User: The target, an Mce family protein from Gordonia amarae, has this sequence: MLFTGNGDDDEAGRAQALAAATTGVTTMLTADPADAEGFADRVIGTSAGQRRDQLTAARDSLIDAARGLATPSTGNVIVAGLRSDPTDGDAEGSTAQALLVAEASDPELVGSTAQGDRITLSVRLLRTADGWRITGAVPVKAGS

The starting binder is this nanobody: EVQLVESGGGLVQAGGSLRLSCVASGITIDKRIMAWYRQPPGNERDWVATIIGSFAMYADSVKGRFTVSRDNAKNTLYLQMNSLEPEDTATYYCWDAREKIWGQGTLVTVSS

Backbone model:
Amino acid sequence: MLFTGNGDDDEAGRAQALAAATTGVTTMLTADPADAEGFADRVIGTSAGQRRDQLTAARDSLIDAARGLATPSTGNVIVAGLRSDPTDGDAEGSTAQALLVAEASDPELVGSTAQGDRITLSVRLLRTADGWRITGAVPVKAGS
Amino acid sequence: EVQLVESGGGLVQAGGSLRLSCVASGITIDKRIMAWYRQPPGNERDWVATIIGSFAMYADSVKGRFTVSRDNAKNTLYLQMNSLEPEDTATYYCWDAREKIWGQGTLVTVSS
């Protein structure tokens, strides 16, 4: 008789979902005008589902935004936490929600022009066959 | 000489609709990341919606009620606002991400 440890799968799911959220948000906030196509492809690559399809269709807009930067943009995640535990641990089809606070030189790349360089993002995640990917990322009001 | 000029604001009853326009000059809006923000009286400017190509994202408070679109031939960004609530009262601003410029704003007042 075998049984799988529910705790190990849950712990891996939480850690991997947070890592994917952190990587994806950092990717969205980090752009070099000299590698605008790379930026667009990396943002698409961290995404899944309808978000990935929409970003793929808007690839030229992502490239144009990166090319318009006077200097490379940077992003750094300060705090990340799950708003919900993964629905099925680290199994394919599992979903999670995260809340991230980041510093960004160009927060407009994710739809925010908050005073100062901090933004708060609500991030939805899906465990795909290839790992966790972002299915939604939207700015939310800090301190609302 | 880059300019964004908003129009279409006014006084409207709760439940009503308005369409705001943002006419751009000195830039071509095609493919640009552009956004709508609003500033309620006595409050900070709040994000409303962003358009990237044909894809738009919305703040939760307006999702399902507001729609962003653009008309490249008229070089104009639109915000269609339906089912307006008193909480939607604000000065609405158009913003362009590349030039980092704002329009002058257009006031929307929603009465109960």

Where do they meet?

Reply: Numbering each chain sequentially, without an antibody scheme, the site spans the target's helical residues from Arg51 to Gly68, its stretch from Asp106 to Gln115, and residues around Pro139. The nanobody uses all three CDR loops and part of its framework. All structures and outcomes here are computed, and none has been confirmed by experiment.

User: Is the A56I mutant expected to bind the target worse?

Reply: Yes, it is predicted to bind worse. Neither alanine nor isoleucine at this CDR2 position touches the target consistently, so the contacts don't explain the loss. The starting design remains the parent sequence.

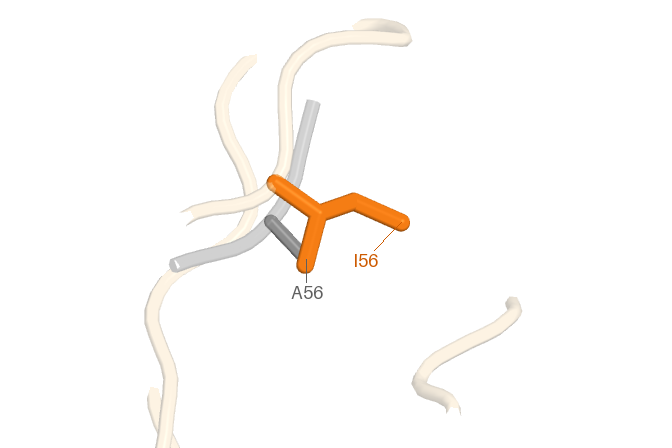
A56I, with no target residue near enough to draw; in close-ups, old side chains are gray, new ones orange and target residues blue. Only one of the repeated predictions is pictured each time, with dashes for its possible hydrogen bonds; the text goes by what most predictions agree on, which may be fewer bonds.

User: What does S54T+A97F do to the modelled strength of the complex?

Reply: It strengthens it in the model, and this mutant becomes the parent sequence. In CDR3, Ala97 touches only the target's Glu108, whereas Phe97 also reaches Ala65, Leu69 and Leu109. Covering that hydrophobic patch plausibly outweighs the hydrogen bonds that the binder's Tyr37 and Trp47 lose to the target's backbone. Binder position 54 makes no lasting contact either way, though its contribution can't be separated.

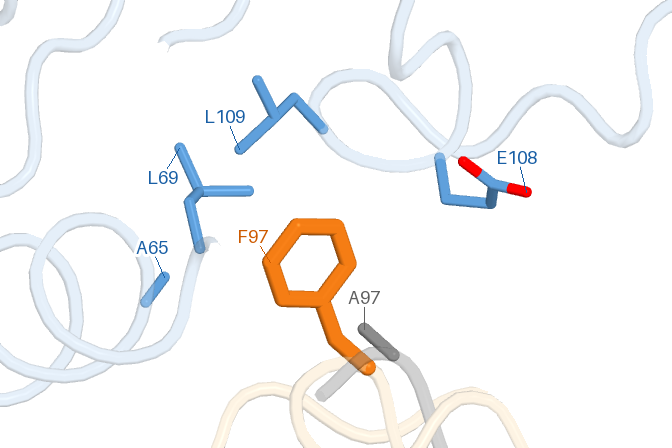
A97F with the target's Ala65, Leu69, Glu108 and Leu109.

User: Is F55P tolerated without loss of predicted affinity?

Reply: No, much of the predicted affinity is lost. Phe55 in CDR2 lies against the target's Gln54 and Leu55, and proline keeps only Gln54. Its short ring probably leaves the leucine uncovered and may also distort the loop.

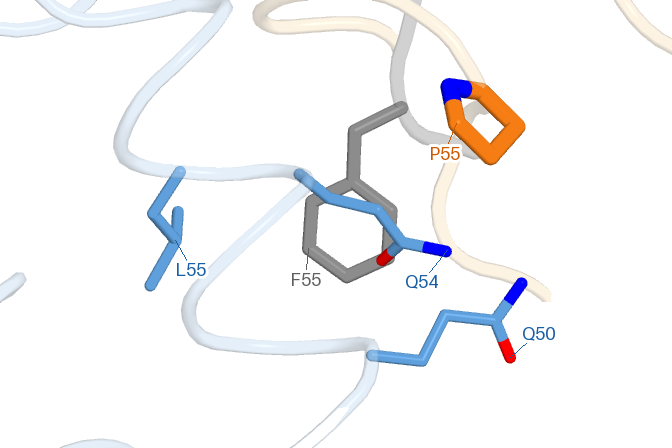
F55P with the target's Gln50, Gln54 and Leu55.

User: Does F55H reduce the binder's computed affinity for the target?

Reply: Yes, computed affinity seems to decrease. Histidine keeps the target's Gln54 and Leu55, adds Arg51 and forms a hydrogen bond to Gln54. Those additions don't pay off, perhaps because a polar ring is a poorer partner for leucine.

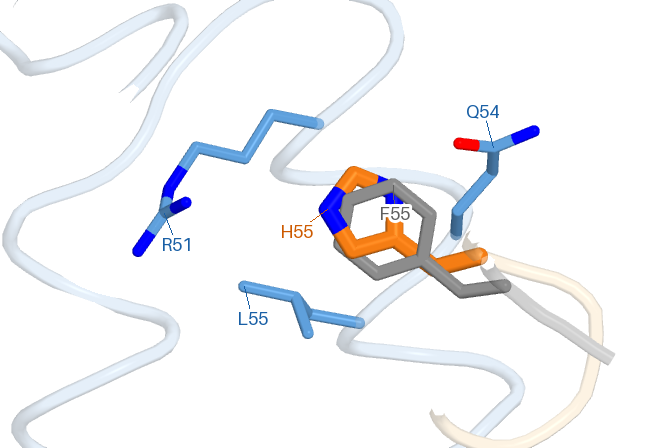
F55H with the target's Arg51, Gln54 and Leu55.

User: Is predicted binding better after G53P+Y58D, or not?

Reply: It is predicted to be far worse, and the binder has no reliable placement. In the parent sequence, CDR2's Gly53 makes a backbone hydrogen bond to the target's Ser61, while Tyr58 only grazes its Val138. Proline restricts the backbone and aspartate introduces a charge, so either could be responsible.

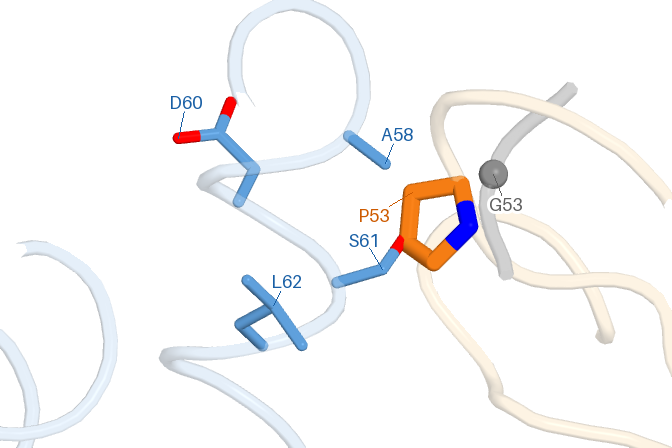
G53P, laid onto the parent's pose, with the target's Ala58, Asp60, Ser61 and Leu62.

User: What happens to modelled binding when the binder carries G53L+W95H?

Reply: It probably deteriorates sharply, and again the model can't place the binder confidently. Leucine adds bulk where Gly53 approaches the target's Ser61, and histidine shrinks the CDR3 ring that rests on its Glu108. This mutant alone can't apportion the loss.

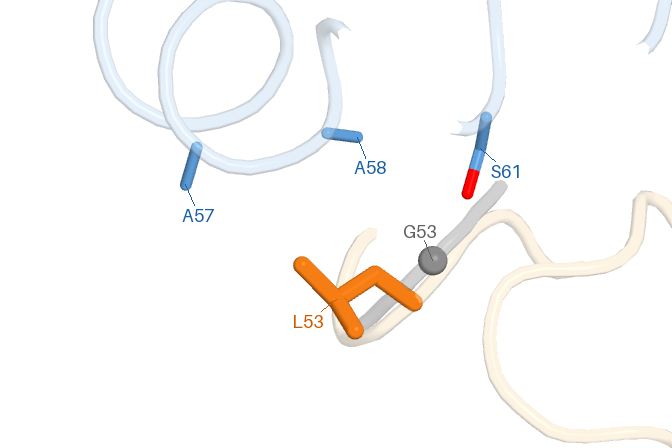
G53L with the target's Ala57, Ala58 and Ser61.

User: Is the mutant with only G53L expected to bind worse?

Reply: Yes, far worse by prediction. The binder docks differently, with Leu53 against the target's Leu29, Leu69 and Ser73 in place of glycine's bond to Ser61. This substitution is thus damaging by itself, likely because the original arrangement accommodates leucine poorly.

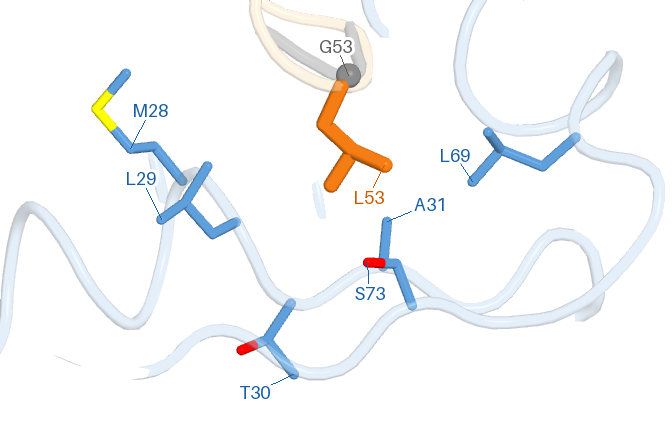
G53L, with the old binder laid onto the new pose, near the target's Met28, Leu29, Thr30, Ala31, Leu69 and Ser73.

User: What does R98Q+K100Y do to the computed strength of the complex?

Reply: It greatly weakens the computed complex, leaving the binder's position uncertain. In the parent's CDR3, Arg98 forms a salt bridge with the target's Asp64 and touches Gly68, while Lys100 pairs with Asp106 and Glu108. Removing both positive charges from this acidic region may be too much, but their separate costs are unknown.

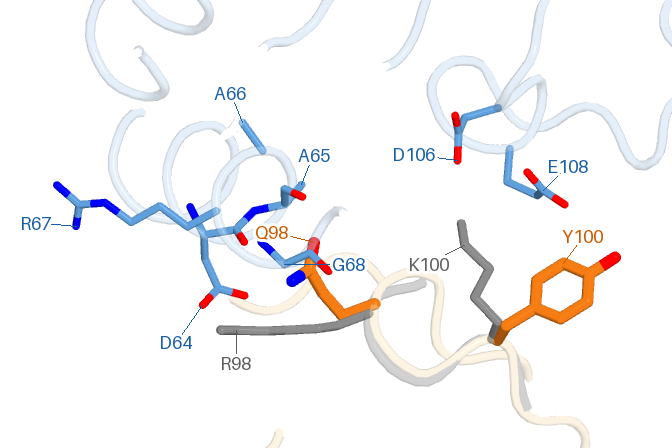
R98Q+K100Y, laid onto the parent's pose, with the target's Asp64 through Gly68, Asp106 and Glu108.

User: Is K31T+R98S tolerated without loss of modelled affinity?

Reply: No, modelled affinity is lost. In CDR1, Thr31 keeps lysine's backbone hydrogen bond to the target's Ser61 but trades a salt bridge with Asp60 for a hydrogen bond to Asp64. Ser98 gives up arginine's contacts with the target's Asp64 and Gly68 and offers nothing stable in return. Either shortened side chain could account for the drop.

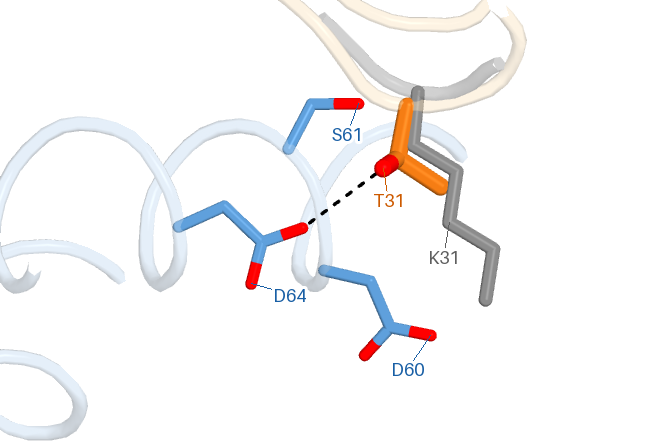
K31T with the target's Asp60, Ser61 and Asp64.

User: Does G53R+Y58F reduce the binder's predicted affinity?

Reply: Yes, predicted affinity seems to decrease. Arg53 rests on the target's Ala58 and pairs with Asp60, and the binder's Arg32 gains a salt bridge to Asp64. However, glycine's bond to the target's Ser61 is gone, and Phe58 loses tyrosine's faint contact with Val138. A long side chain can evidently fit at position 53, but the new charge pairs apparently don't compensate.

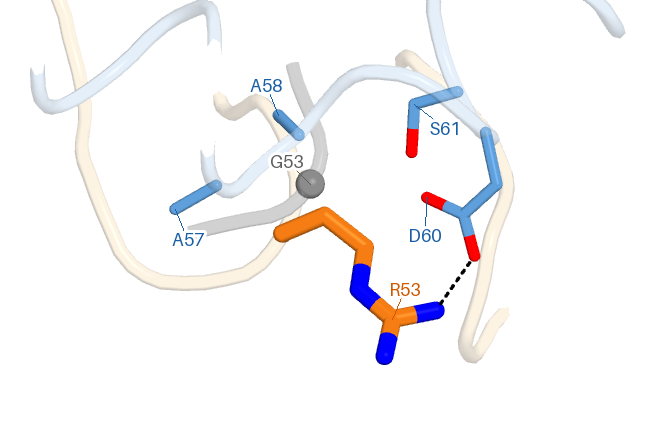
G53R with the target's Ala57, Ala58, Asp60 and Ser61.

User: Is modelled binding better after F55L, or not?

Reply: Not better; it is predicted to be about the same. Leucine covers the target's Gln54 and Leu55 as phenylalanine does, and gains elsewhere, including an Arg32 salt bridge to the target's Asp64, bring no clear benefit. Alongside proline and histidine, this suggests the position needs nonpolar bulk, aromatic or not. The parent sequence keeps Phe55.

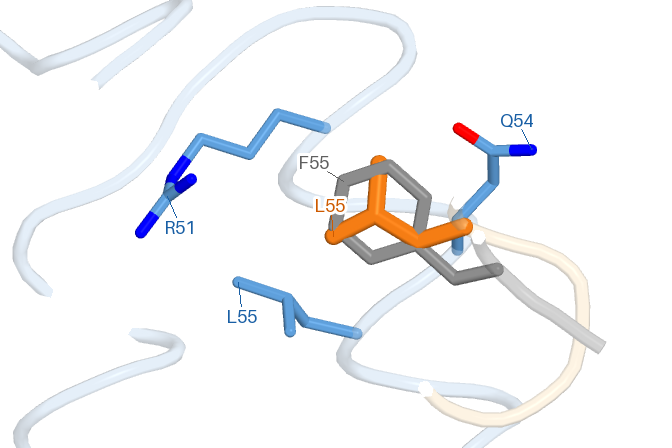
F55L with the target's Arg51, Gln54 and Leu55.

User: What happens to predicted binding when the binder carries F97L+R98K?

Reply: It probably deteriorates. Leu97 still touches the target's Glu108 and Leu109 but no longer reaches Ala65 or Leu69. Lys98 preserves the salt bridge to the target's Asp64 and the contact with Gly68. Thinner coverage of the hydrophobic patch is the likelier cause, though both residues change together.

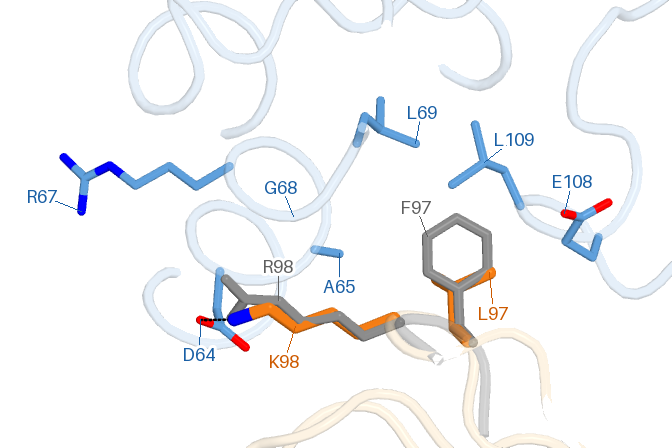
F97L+R98K with the target's Asp64, Ala65, Arg67, Gly68, Leu69, Glu108 and Leu109.

User: Is the I52F+M57F mutant expected to bind worse?

Reply: Yes, it is predicted to be far worse, with no dependable docking arrangement. In the parent's CDR2, Ile52 sits against the target's Ala58 and Leu62, and Met57 brushes Arg51 and Ala137. Both replacements are hydrophobic, so the trouble may be shape, with one or both rigid rings crowding the interface.

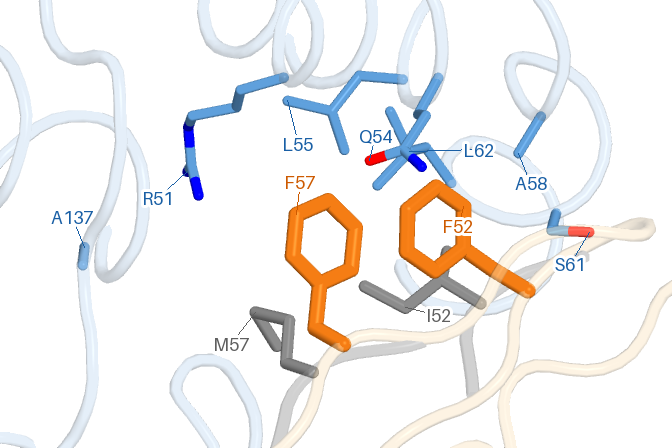
I52F+M57F with the target's Arg51, Gln54, Leu55, Ala58, Ser61, Leu62 and Ala137.

User: What does K31H+F97W do to the modelled strength of the complex?

Reply: It weakens the modelled complex, and the binder shifts. His31 stays with the target's Ser61 but loses the salt bridge to Asp60. Trp97 keeps the target's Ala65, Leu69 and Leu109, leaves Glu108 and forms a hydrogen bond to Asp106. The missing charge, the larger ring or both may be at fault.

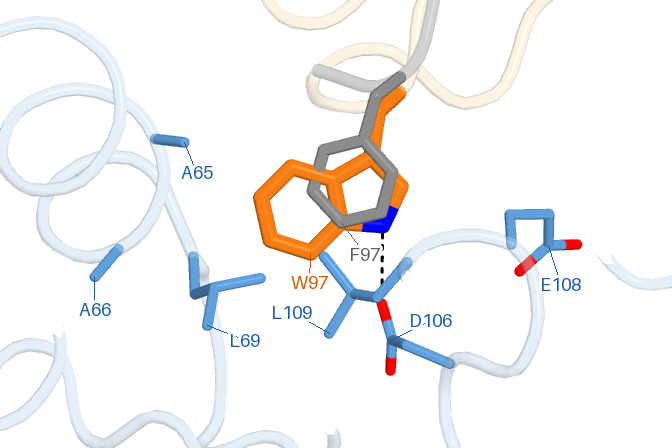
F97W with the target's Ala65, Ala66, Leu69, Asp106, Glu108 and Leu109.

User: Is I33L tolerated without loss of computed affinity?

Reply: Yes, and computed affinity even improves, so this becomes the parent sequence. In CDR1, Leu33 keeps isoleucine's contact with the target's Ala65 and also reaches Leu109. Elsewhere, the binder's Lys31 and Ile52 settle against the target's Ser61 and Met57 meets Val110, while some framework and CDR3 contacts lapse. The two side chains are the same size, so leucine's different branching presumably gives a better fit.

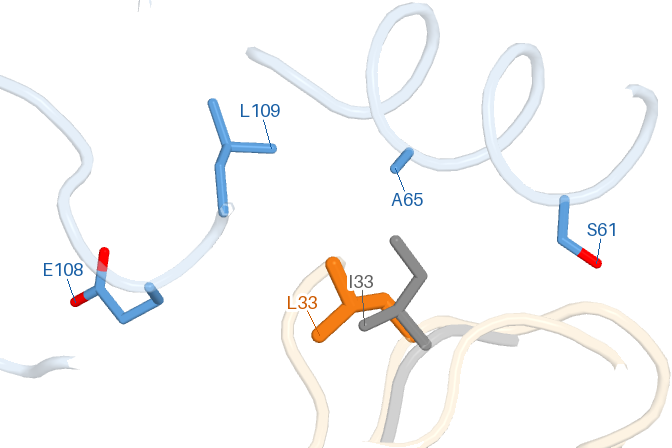
I33L with the target's Ser61, Ala65, Glu108 and Leu109.

User: Does A56I+R98L reduce the binder's predicted affinity?

Reply: No, predicted affinity seems to increase, and both substitutions enter the parent sequence. Leu98 gives up the salt bridge to the target's Asp64 but lies across Ala65, Gly68 and Leu69, even as the binder's Leu33 lets go of Leu109. Ile56 still has no consistent contact and was unfavorable alone in the starting design. That points to hydrophobic packing by Leu98, although R98L isn't tested by itself.

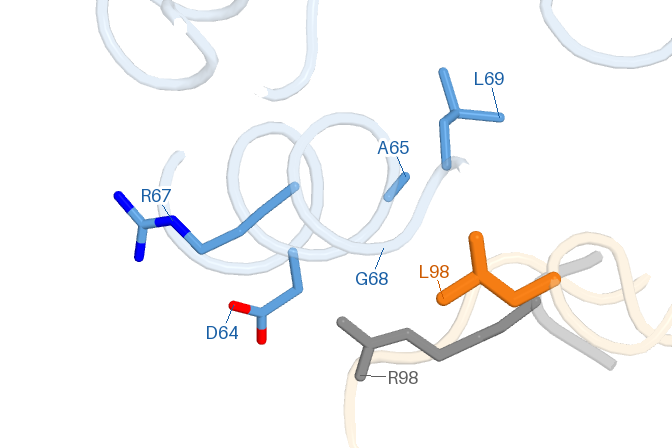
R98L with the target's Asp64, Ala65, Arg67, Gly68 and Leu69.

User: Is computed binding better after G53S+T54Y, or not?

Reply: It is predicted to be far worse, and the model finds no convincing placement. In the parent sequence, Gly53 now just skims the target's Ser61, and Thr54 lies lightly by Gln54, Ala57 and Ala58. Enlarging both may crowd this part of CDR2 against the helix or alter its shape.

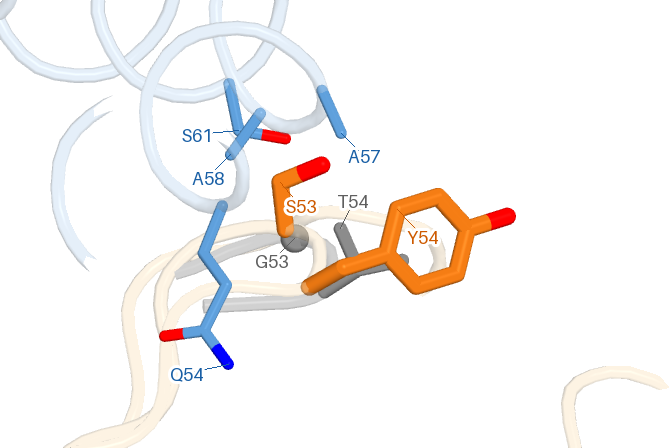
G53S+T54Y, laid onto the parent's pose, with the target's Gln54, Ala57, Ala58 and Ser61.

User: What happens to modelled binding when the binder carries F55Y+L98M?

Reply: It probably deteriorates a great deal. Tyr55 keeps the target's Gln54 and Leu55 and adds a hydrogen bond to Arg51, while Met98 retains Gly68 but loses Ala65 and Leu69. That lost packing is a plausible cause, as is added polarity at position 55, and the two can't be separated.

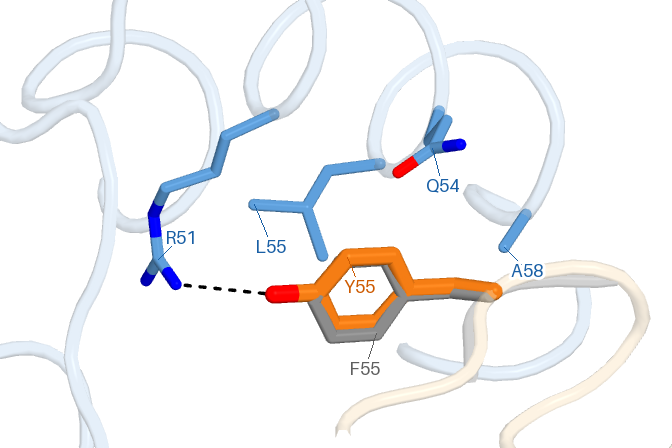
F55Y with the target's Arg51, Gln54, Leu55 and Ala58.

User: Which design comes out best overall?

Reply: The one carrying I33L+S54T+A56I+A97F+R98L, which has a confidently modelled interface and is predicted to bind far better than the start. Its sequence is: EVQLVESGGGLVQAGGSLRLSCVASGITIDKRLMAWYRQPPGNERDWVATIIGTFIMYADSVKGRFTVSRDNAKNTLYLQMNSLEPEDTATYYCWDFLEKIWGQGTLVTVSS

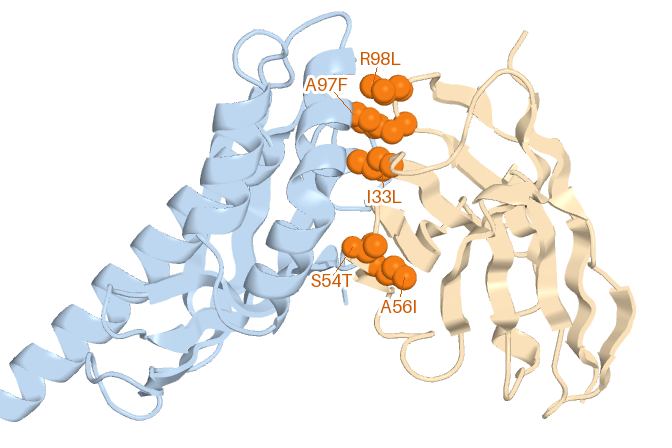
The whole final complex, with the target pale blue, the binder pale orange and side chains that differ from the start as orange spheres.

User: So what does this target want from a binder?

Reply: The predictions favor hydrophobic coverage of the target's Ala65, Leu69 and Leu109, supplied by the binder's Leu33, Phe97 and Leu98. Of these, only Leu33 is supported by a single substitution. In CDR2 they favor phenylalanine or leucine at position 55 against the target's Leu55, and glycine at 53 beside its Ser61. They also support keeping the binder's Ile52 and Met57, which rest on the target's Leu62 and Val110 respectively.

Around this core, the binder's Lys31 makes a backbone hydrogen bond to the target's Ser61, Trp95 rests on Glu108, and Lys100 pairs with Asp106. In the framework, Tyr37 meets the target's Thr113, Asp46 pairs with Lys141, and Trp47 touches Gly111 and Pro139, while Lys63 sits near the like-charged Arg124. None of those framework positions is varied, so their importance is untested.

The predictions disfavor replacing the binder's Gly53, putting proline or histidine at 55, adding rings at 52 and 57 together, and removing both CDR3 positive charges at once. They also caution against pursuing polar contacts for their own sake: several mutants gain a hydrogen bond or salt bridge yet are predicted to bind worse, while the best design gives up the salt bridge from position 98 and covers more nonpolar surface there.